Client: The surface this nanobody covers is a loop and neighboring helices on a HEPN domain-containing protein.

Target: MKAIDDLSEKAQRFLATATKAIEIGDYDSCASRCYYAMFFMAEAALLTKGLTASSHKGVLSLFSQHFVRAGIFPRSMGRLLNDAYDKRVIGDYGIGLMLDPNEVQQLLIDAQAFVQSVSAYLEQWKQNQETNSAN

Starting nanobody: QLQLQESGPGLVKPSETLSLTCTVSGGSVSDPNYFWGWIRQPPGKGLEWIGHINNARFPDYNPSLENRVTISVDTSKNQFSLKLSSVTAADTAVYYCARSSYINPRGDHRGQGTLVTVSS

Co-folded model of the target and the binder:
């Protein structure tokens, strides 16, 4: 419960930072913060099933397997997380490449919605846990 | 009180696009707790899930239909829609809009349904 809450709070702080970055035209920083915000929420979701991974790709793979292919979250959310990972990798290791500002603006909007959707799952999961424990 | 109402043409010509709208009252199509979706029942057959959309932004589609399906949201009108392109007689069915959630993934509300016939 505390680790899930800590990850959710960290995700919100990263979205706030992403918003500031895009306001000053720092598209690389915005994309990186958007990815990490979604990544922390994916980790939080995995914790509801007792799952962790030691790598970024491990988290993405487990999230896809246990939440997307299992039908809990839409496949479009899985694609968003993978696309954001690729943009972060391009920004970190890209050779003379520049992220498209319009794509980063859309990514920020989509990352905010991704965090909201996973937060809704976490709240419903917590309510089910409390109901079961009250018995 | 949540109500879902389908609207749209009951007759569509082959090769054209089937277009339906679901009007939601007593709830919000942008509520991240819910999925807003479409199912259909061809004559004499079982129900077929078409797809749904979460948080007005995250669609998921039946893989057998995904190349022809678009589900979208108009938050200002509190509506969501279905577009199914390149229709054939096999797309003749009663179409229902529906709400589901993480707790009730099979759905907790469904519209009355609207018959769409694909015919020349």
């Amino acid at each position: 419960m505390k680790a899930i809450d800590d990850l959710s709070e960290k995700a919100q702080r990263f979205l706030a930072t992403a918003t500031k970055a895009i306001e000053i035209g720092d598209y690389d920083s915005c994309a990186s913060r958007c990815y990490y915000a979604m990544f922390f929420m994916a980790e939080a979701a995995l914790l509801t099933k007792g799952l962790t991974a030691s790598s970024h790709k491990g988290v993405l793979s487990l999230f896809s397997q246990h939440f997307v292919r299992a039908g809990i979250f839409p496949r479009s959310m899985g694609r968003l997380l993978n696309d954001a990972y690729d943009k972060r990798v391009i920004g970190d290791y890209g050779i003379g490449l520049m992220l498209d500002p319009n794509e980063v603006q859309q990514l920020l909007i989509d990352a905010q919605a991704f965090v909201q959707s996973v937060s809704a799952y976490l709240e419903q999961w917590k309510q089910n846990q409390e109901t079961n424990s009250a018995n | 009180q949540l109500q879902l109402q389908e609207s749209g043409p009951g007759l569509v010509k082959p090769s054209e696009t089937l277009s339906l709208t679901c009007t939601v009252s007593g709830g919000s199509v942008s509520d991240p707790n819910y999925f807003w979706g479409w199912i259909r029942q061809p004559p004499g057959k079982g129900l077929e899930w078409i797809g749904h959309i979460n948080n007005a932004r995250f669609p998921d589609y039946n893989p057998s239909l995904e190349n022809r399906v678009t589900i979208s949201v108009d938050t200002s009108k509190n509506q969501f829609s279905l577009k199914l392109s390149s229709v054939t007689a096999a797309d003749t069915a009663v179409y229902y809009c529906a709400r589901s959630s993480y707790i009730n993934p099979r759905g907790d509300h469904r519209g009355q349904g609207t018959l769409v016939t694909v015919s020349s």

Consultant: Every structure here, and every gain, loss or lack of change, is computed rather than measured. Numbering is sequential along each chain, not by antibody convention. Substitutions are always in the nanobody.

Client: The first step is S101->R with I103->W, in CDR3. S101 grazes target Q124, while I103 rests against it.

Consultant: Predicted affinity decreases sharply, and no reliable pose emerges. Both replacements are bulkier, so crowding is plausible. The starting design remains the current lead.

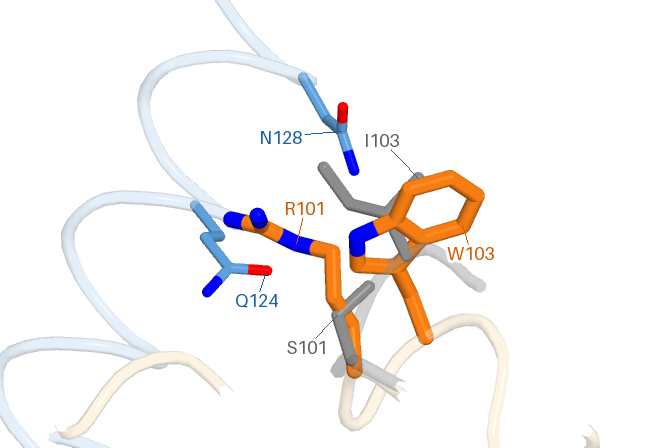
I103->W and S101->R on the earlier pose near target Q124 and N128, with old side chains gray, new ones orange and target residues blue. These views use one predicted model apiece and draw its polar contacts as dashes; only those that persist from model to model count as bonds in the text.

Client: What about F58->Y with Y102->M? In CDR2, F58 contacts target P74, M77, L80, A113 and F114. Y102 lies against target I72, F73, A120, Y121 and Q124, and hydrogen-bonds to the S117 backbone.

Consultant: This is computed to be very unfavorable, leaving the placement uncertain. Burying a hydroxyl at 58 or losing the ring at 102 could be responsible.

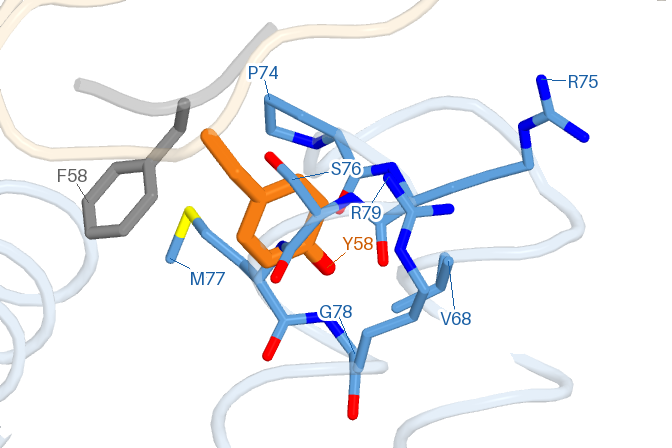
F58->Y on the earlier pose, near target P74, S76 and M77.

Client: And N54->L with Y102->F? Both old side chains hydrogen-bond to target S117.

Consultant: Predicted affinity increases greatly, making this the current lead. L54 nestles against target P74 and S117, while F102 keeps the ring's packing. Both hydrogen bonds disappear, suggesting that nonpolar contact suits this patch better, though neither substitution can be credited alone.

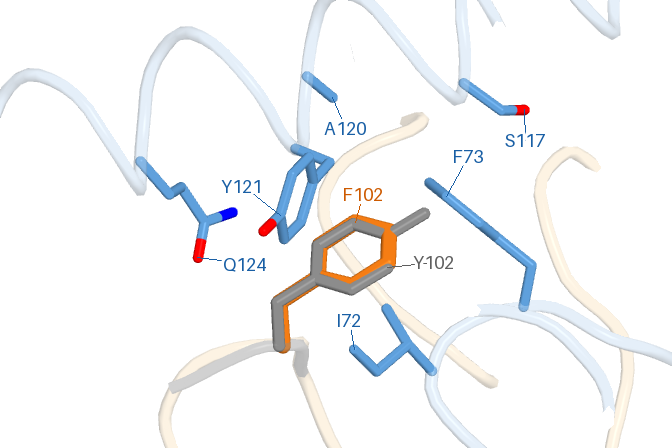
Y102->F among target I72, F73, S117 and Y121.

Client: Next come N55->S and D60->I. N55 hydrogen-bonds to target Q116, S117 and the A113 backbone. D60 touches target P74 and holds R75 by a salt bridge and a backbone hydrogen bond.

Consultant: The pair is computed to be strongly unfavorable, with no dependable pose. Serine may be too short for that network, and isoleucine cannot pair with a charge.

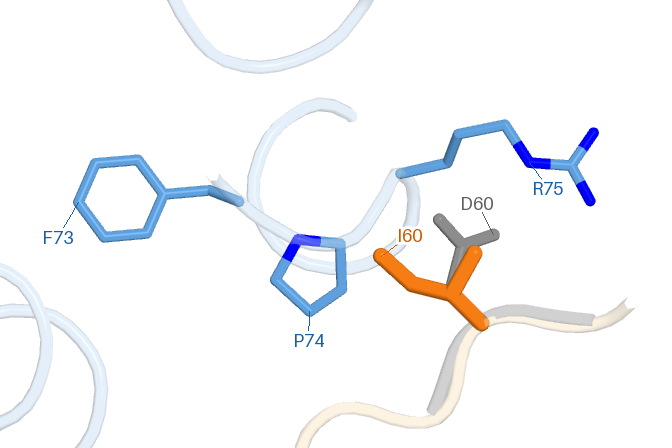
D60->I on the earlier pose, beside target P74 and R75.

Client: How about F35->H with N55->F? F35, in CDR1, leans on target P74, and N55 bonds to target A113, Q116 and S117.

Consultant: Predicted affinity decreases steeply. H35 only brushes target I72 and P74; F55 meets target A113 and Q116 without hydrogen bonds. Nanobody P32 and L54 each lose a contact too, so the fit probably loosens.

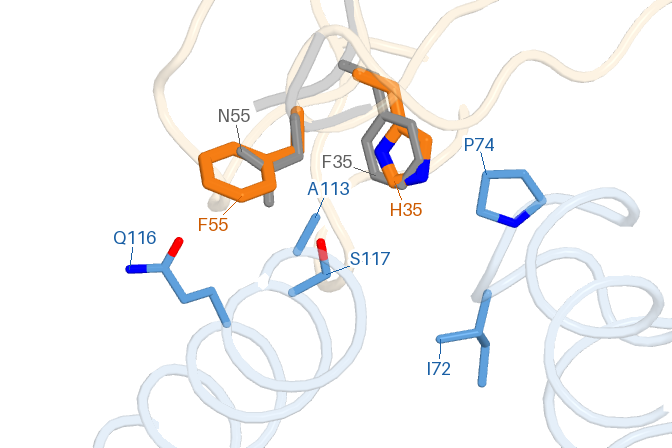
N55->F and F35->H with target P74, A113, Q116 and S117.

Client: What of N55->D with F58->I, changing that hydrogen-bonding amide and the ring against target M77 and L80?

Consultant: It is computed to be unfavorable. The nanobody sits differently, with D55 forming a salt bridge to target K10 and I58 touching target S55. The original site presumably suits the amide and ring better.

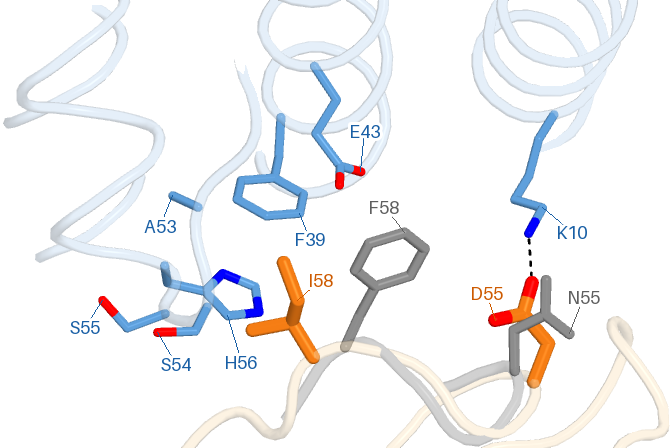
F58->I and N55->D near target K10 and S55, with the old binder laid onto the new pose.

Client: Suppose we take P32->L with P59->L. P32 contacts target Q116, and the P59 backbone hydrogen-bonds to target S76.

Consultant: Predicted affinity decreases. L59 keeps the backbone bond, but L32 merely skims target Q116 and A120. Nanobody L54 loses target S117, and nanobody I103 loses target Q124, perhaps because the loops settle differently.

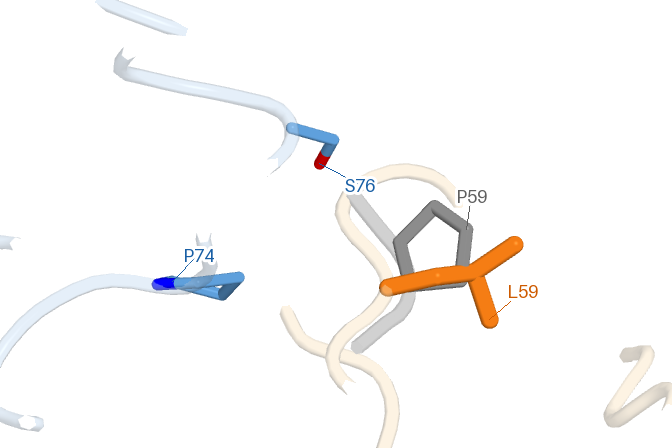
P59->L beside target P74 and S76.

Client: And P32->L with F58->I? The proline rests on target Q116, the ring on the hydrophobic patch around target M77.

Consultant: Here predicted affinity decreases heavily, and no pose is convincing. Isoleucine may be unable to fill the space of the broad ring.

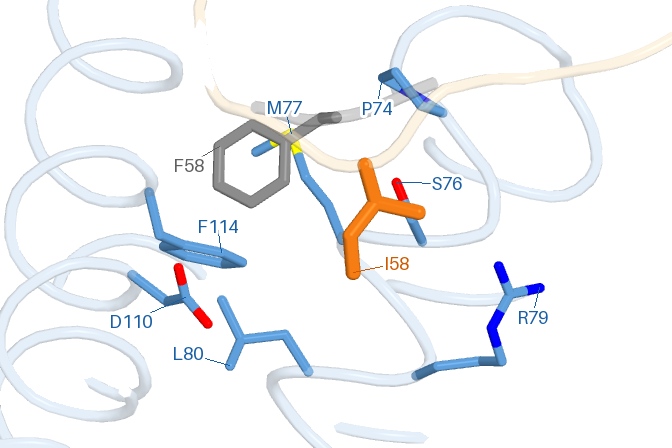
F58->I on the earlier pose, near target M77, L80 and F114.

Client: What happens with L54->D and N55->F? L54 touches target P74 and S117, next to the hydrogen bonds of N55.

Consultant: The step is computed to be highly unfavorable. In a different pose, D54 hydrogen-bonds to target Y36 and H56 and pairs with R88, while F55 meets target F14, Y36 and F40. Added charge and lost hydrogen bonds likely disfavor the original site.

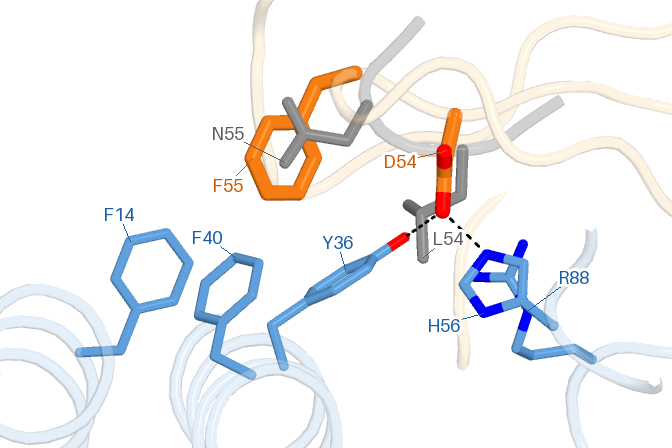
L54->D and N55->F near target Y36, H56 and R88, with the old binder laid onto the new pose.

Client: Consider F35->W with D60->Y. Both old residues touch target P74, and D60 pairs with target R75.

Consultant: Predicted affinity decreases markedly, without a trustworthy pose. Larger rings may crowd the target loop, and tyrosine cannot supply the salt bridge.

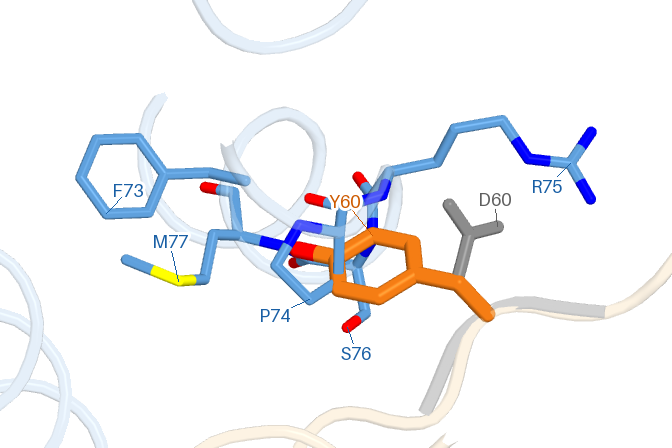
D60->Y on the earlier pose, near target P74, R75 and S76.

Client: How do P32->T and F35->Y fare? The originals sit against target Q116 and P74, respectively.

Consultant: They are computed to be very unfavorable. T32 still reaches target Q116, but Y35 trades its packing for a hydrogen bond to the target I72 backbone, and nanobody L54 loses target S117. The new bond apparently fails to repay the lost packing.

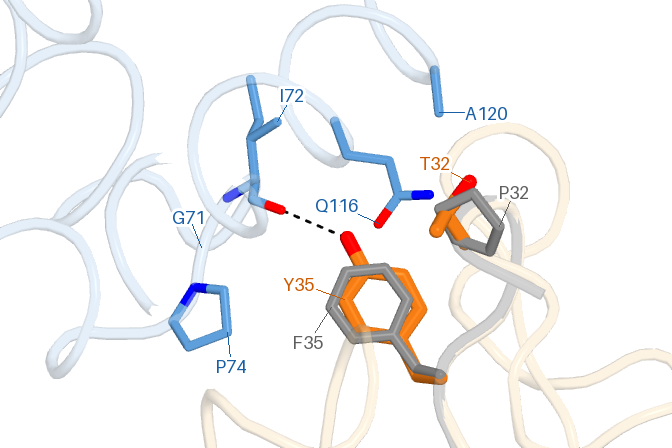
F35->Y and P32->T with target I72, P74 and Q116.

Client: And N33->E with D60->E? N33 hydrogen-bonds to target Q124, while D60 holds target R75.

Consultant: A large decrease in affinity is predicted. The pose shifts: E33 has no stable partner, and E60 turns to target H56, Y85 and R88. Nanobody R57, Y61 and I103 also lose contacts. Side-chain length may matter even when charge is preserved.

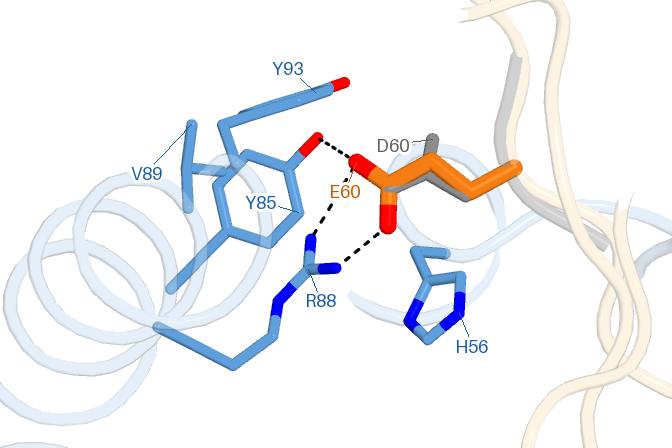
D60->E near target H56, Y85 and R88, with the old binder laid onto the new pose.

Client: What about N33->L with F58->I, replacing the amide bonded to target Q124 and the ring against target M77?

Consultant: That is computed to be strongly unfavorable, and the placement is unresolved. Every variant carrying I58 falls behind, which suggests the ring matters, although that substitution never appears alone.

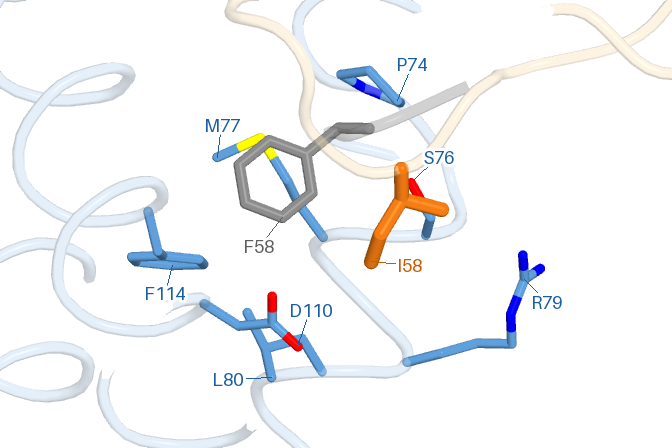
F58->I on the earlier pose, beside target P74, M77 and L80.

Client: Then F58->H with F102->Q? F58 covers the patch around target M77, and F102 the one around target F73 and Y121.

Consultant: Predicted affinity decreases drastically, with no credible pose. Both patches are largely hydrophobic and probably offer polar groups little in return for shedding water.

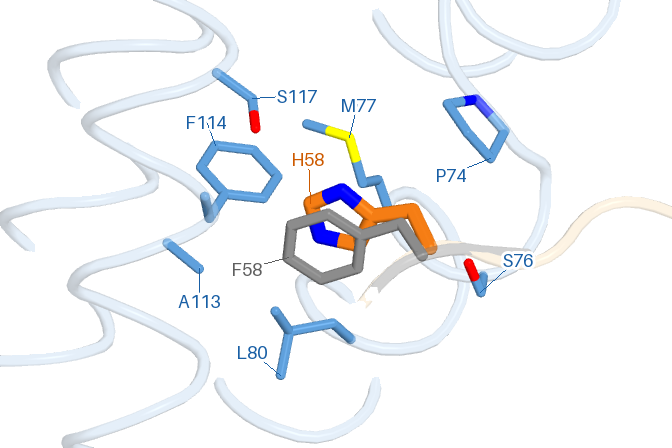
F58->H on the earlier pose, among target M77, L80, A113 and F114.

Client: And P59->A with I103->F? The P59 backbone bonds to target S76, and I103 contacts target Q124.

Consultant: This is computed to be highly favorable and becomes the current lead. A59 only grazes target P74 and S76, but F103 spreads across target Y121, Q124, W125 and N128. Nanobody N33 adds a backbone hydrogen bond to target Q124. The ring's wider coverage is a likely reason, though alanine's share cannot be separated.

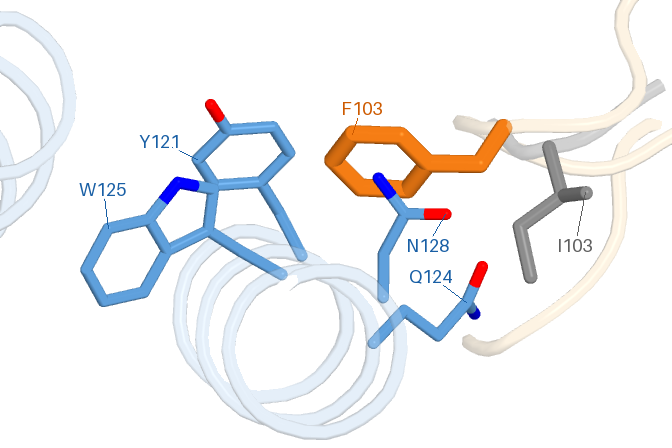
I103->F with target Y121, Q124, W125 and N128.

Client: Which design ranks highest overall?

Consultant: The one carrying N54->L, P59->A, Y102->F and I103->F, with predicted affinity far above the start and a confidently modelled interface.

Its sequence: QLQLQESGPGLVKPSETLSLTCTVSGGSVSDPNYFWGWIRQPPGKGLEWIGHILNARFADYNPSLENRVTISVDTSKNQFSLKLSSVTAADTAVYYCARSSFFNPRGDHRGQGTLVTVSS

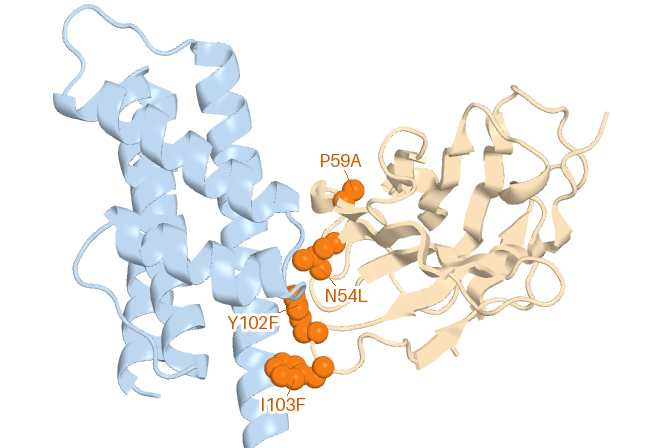
The whole final complex, with the target pale blue, the nanobody pale orange and side chains that differ from the start as orange spheres.

Client: So what does this target want from a binder?

Consultant: The predictions favor nonpolar packing: F58 on the patch around target M77, L80 and F114, F35 and L54 against target P74, and F102 and F103 along the helix bearing target Y121 and Q124. Around these, they favor keeping polar partners: N55 for target A113, Q116 and S117, N33 for target Q124, acidic D60 and E66 for target R75, and R57 for target D110. Proline is retained at nanobody 32, while alanine is accommodated at 59.

Because the substitutions come in pairs, rules for single positions are inferences. Still, the predictions argue against polar groups at nanobody 35, 54, 58 and 102, losing the ring at 58, replacing N55 or D60, and combining arginine at 101 with tryptophan at 103.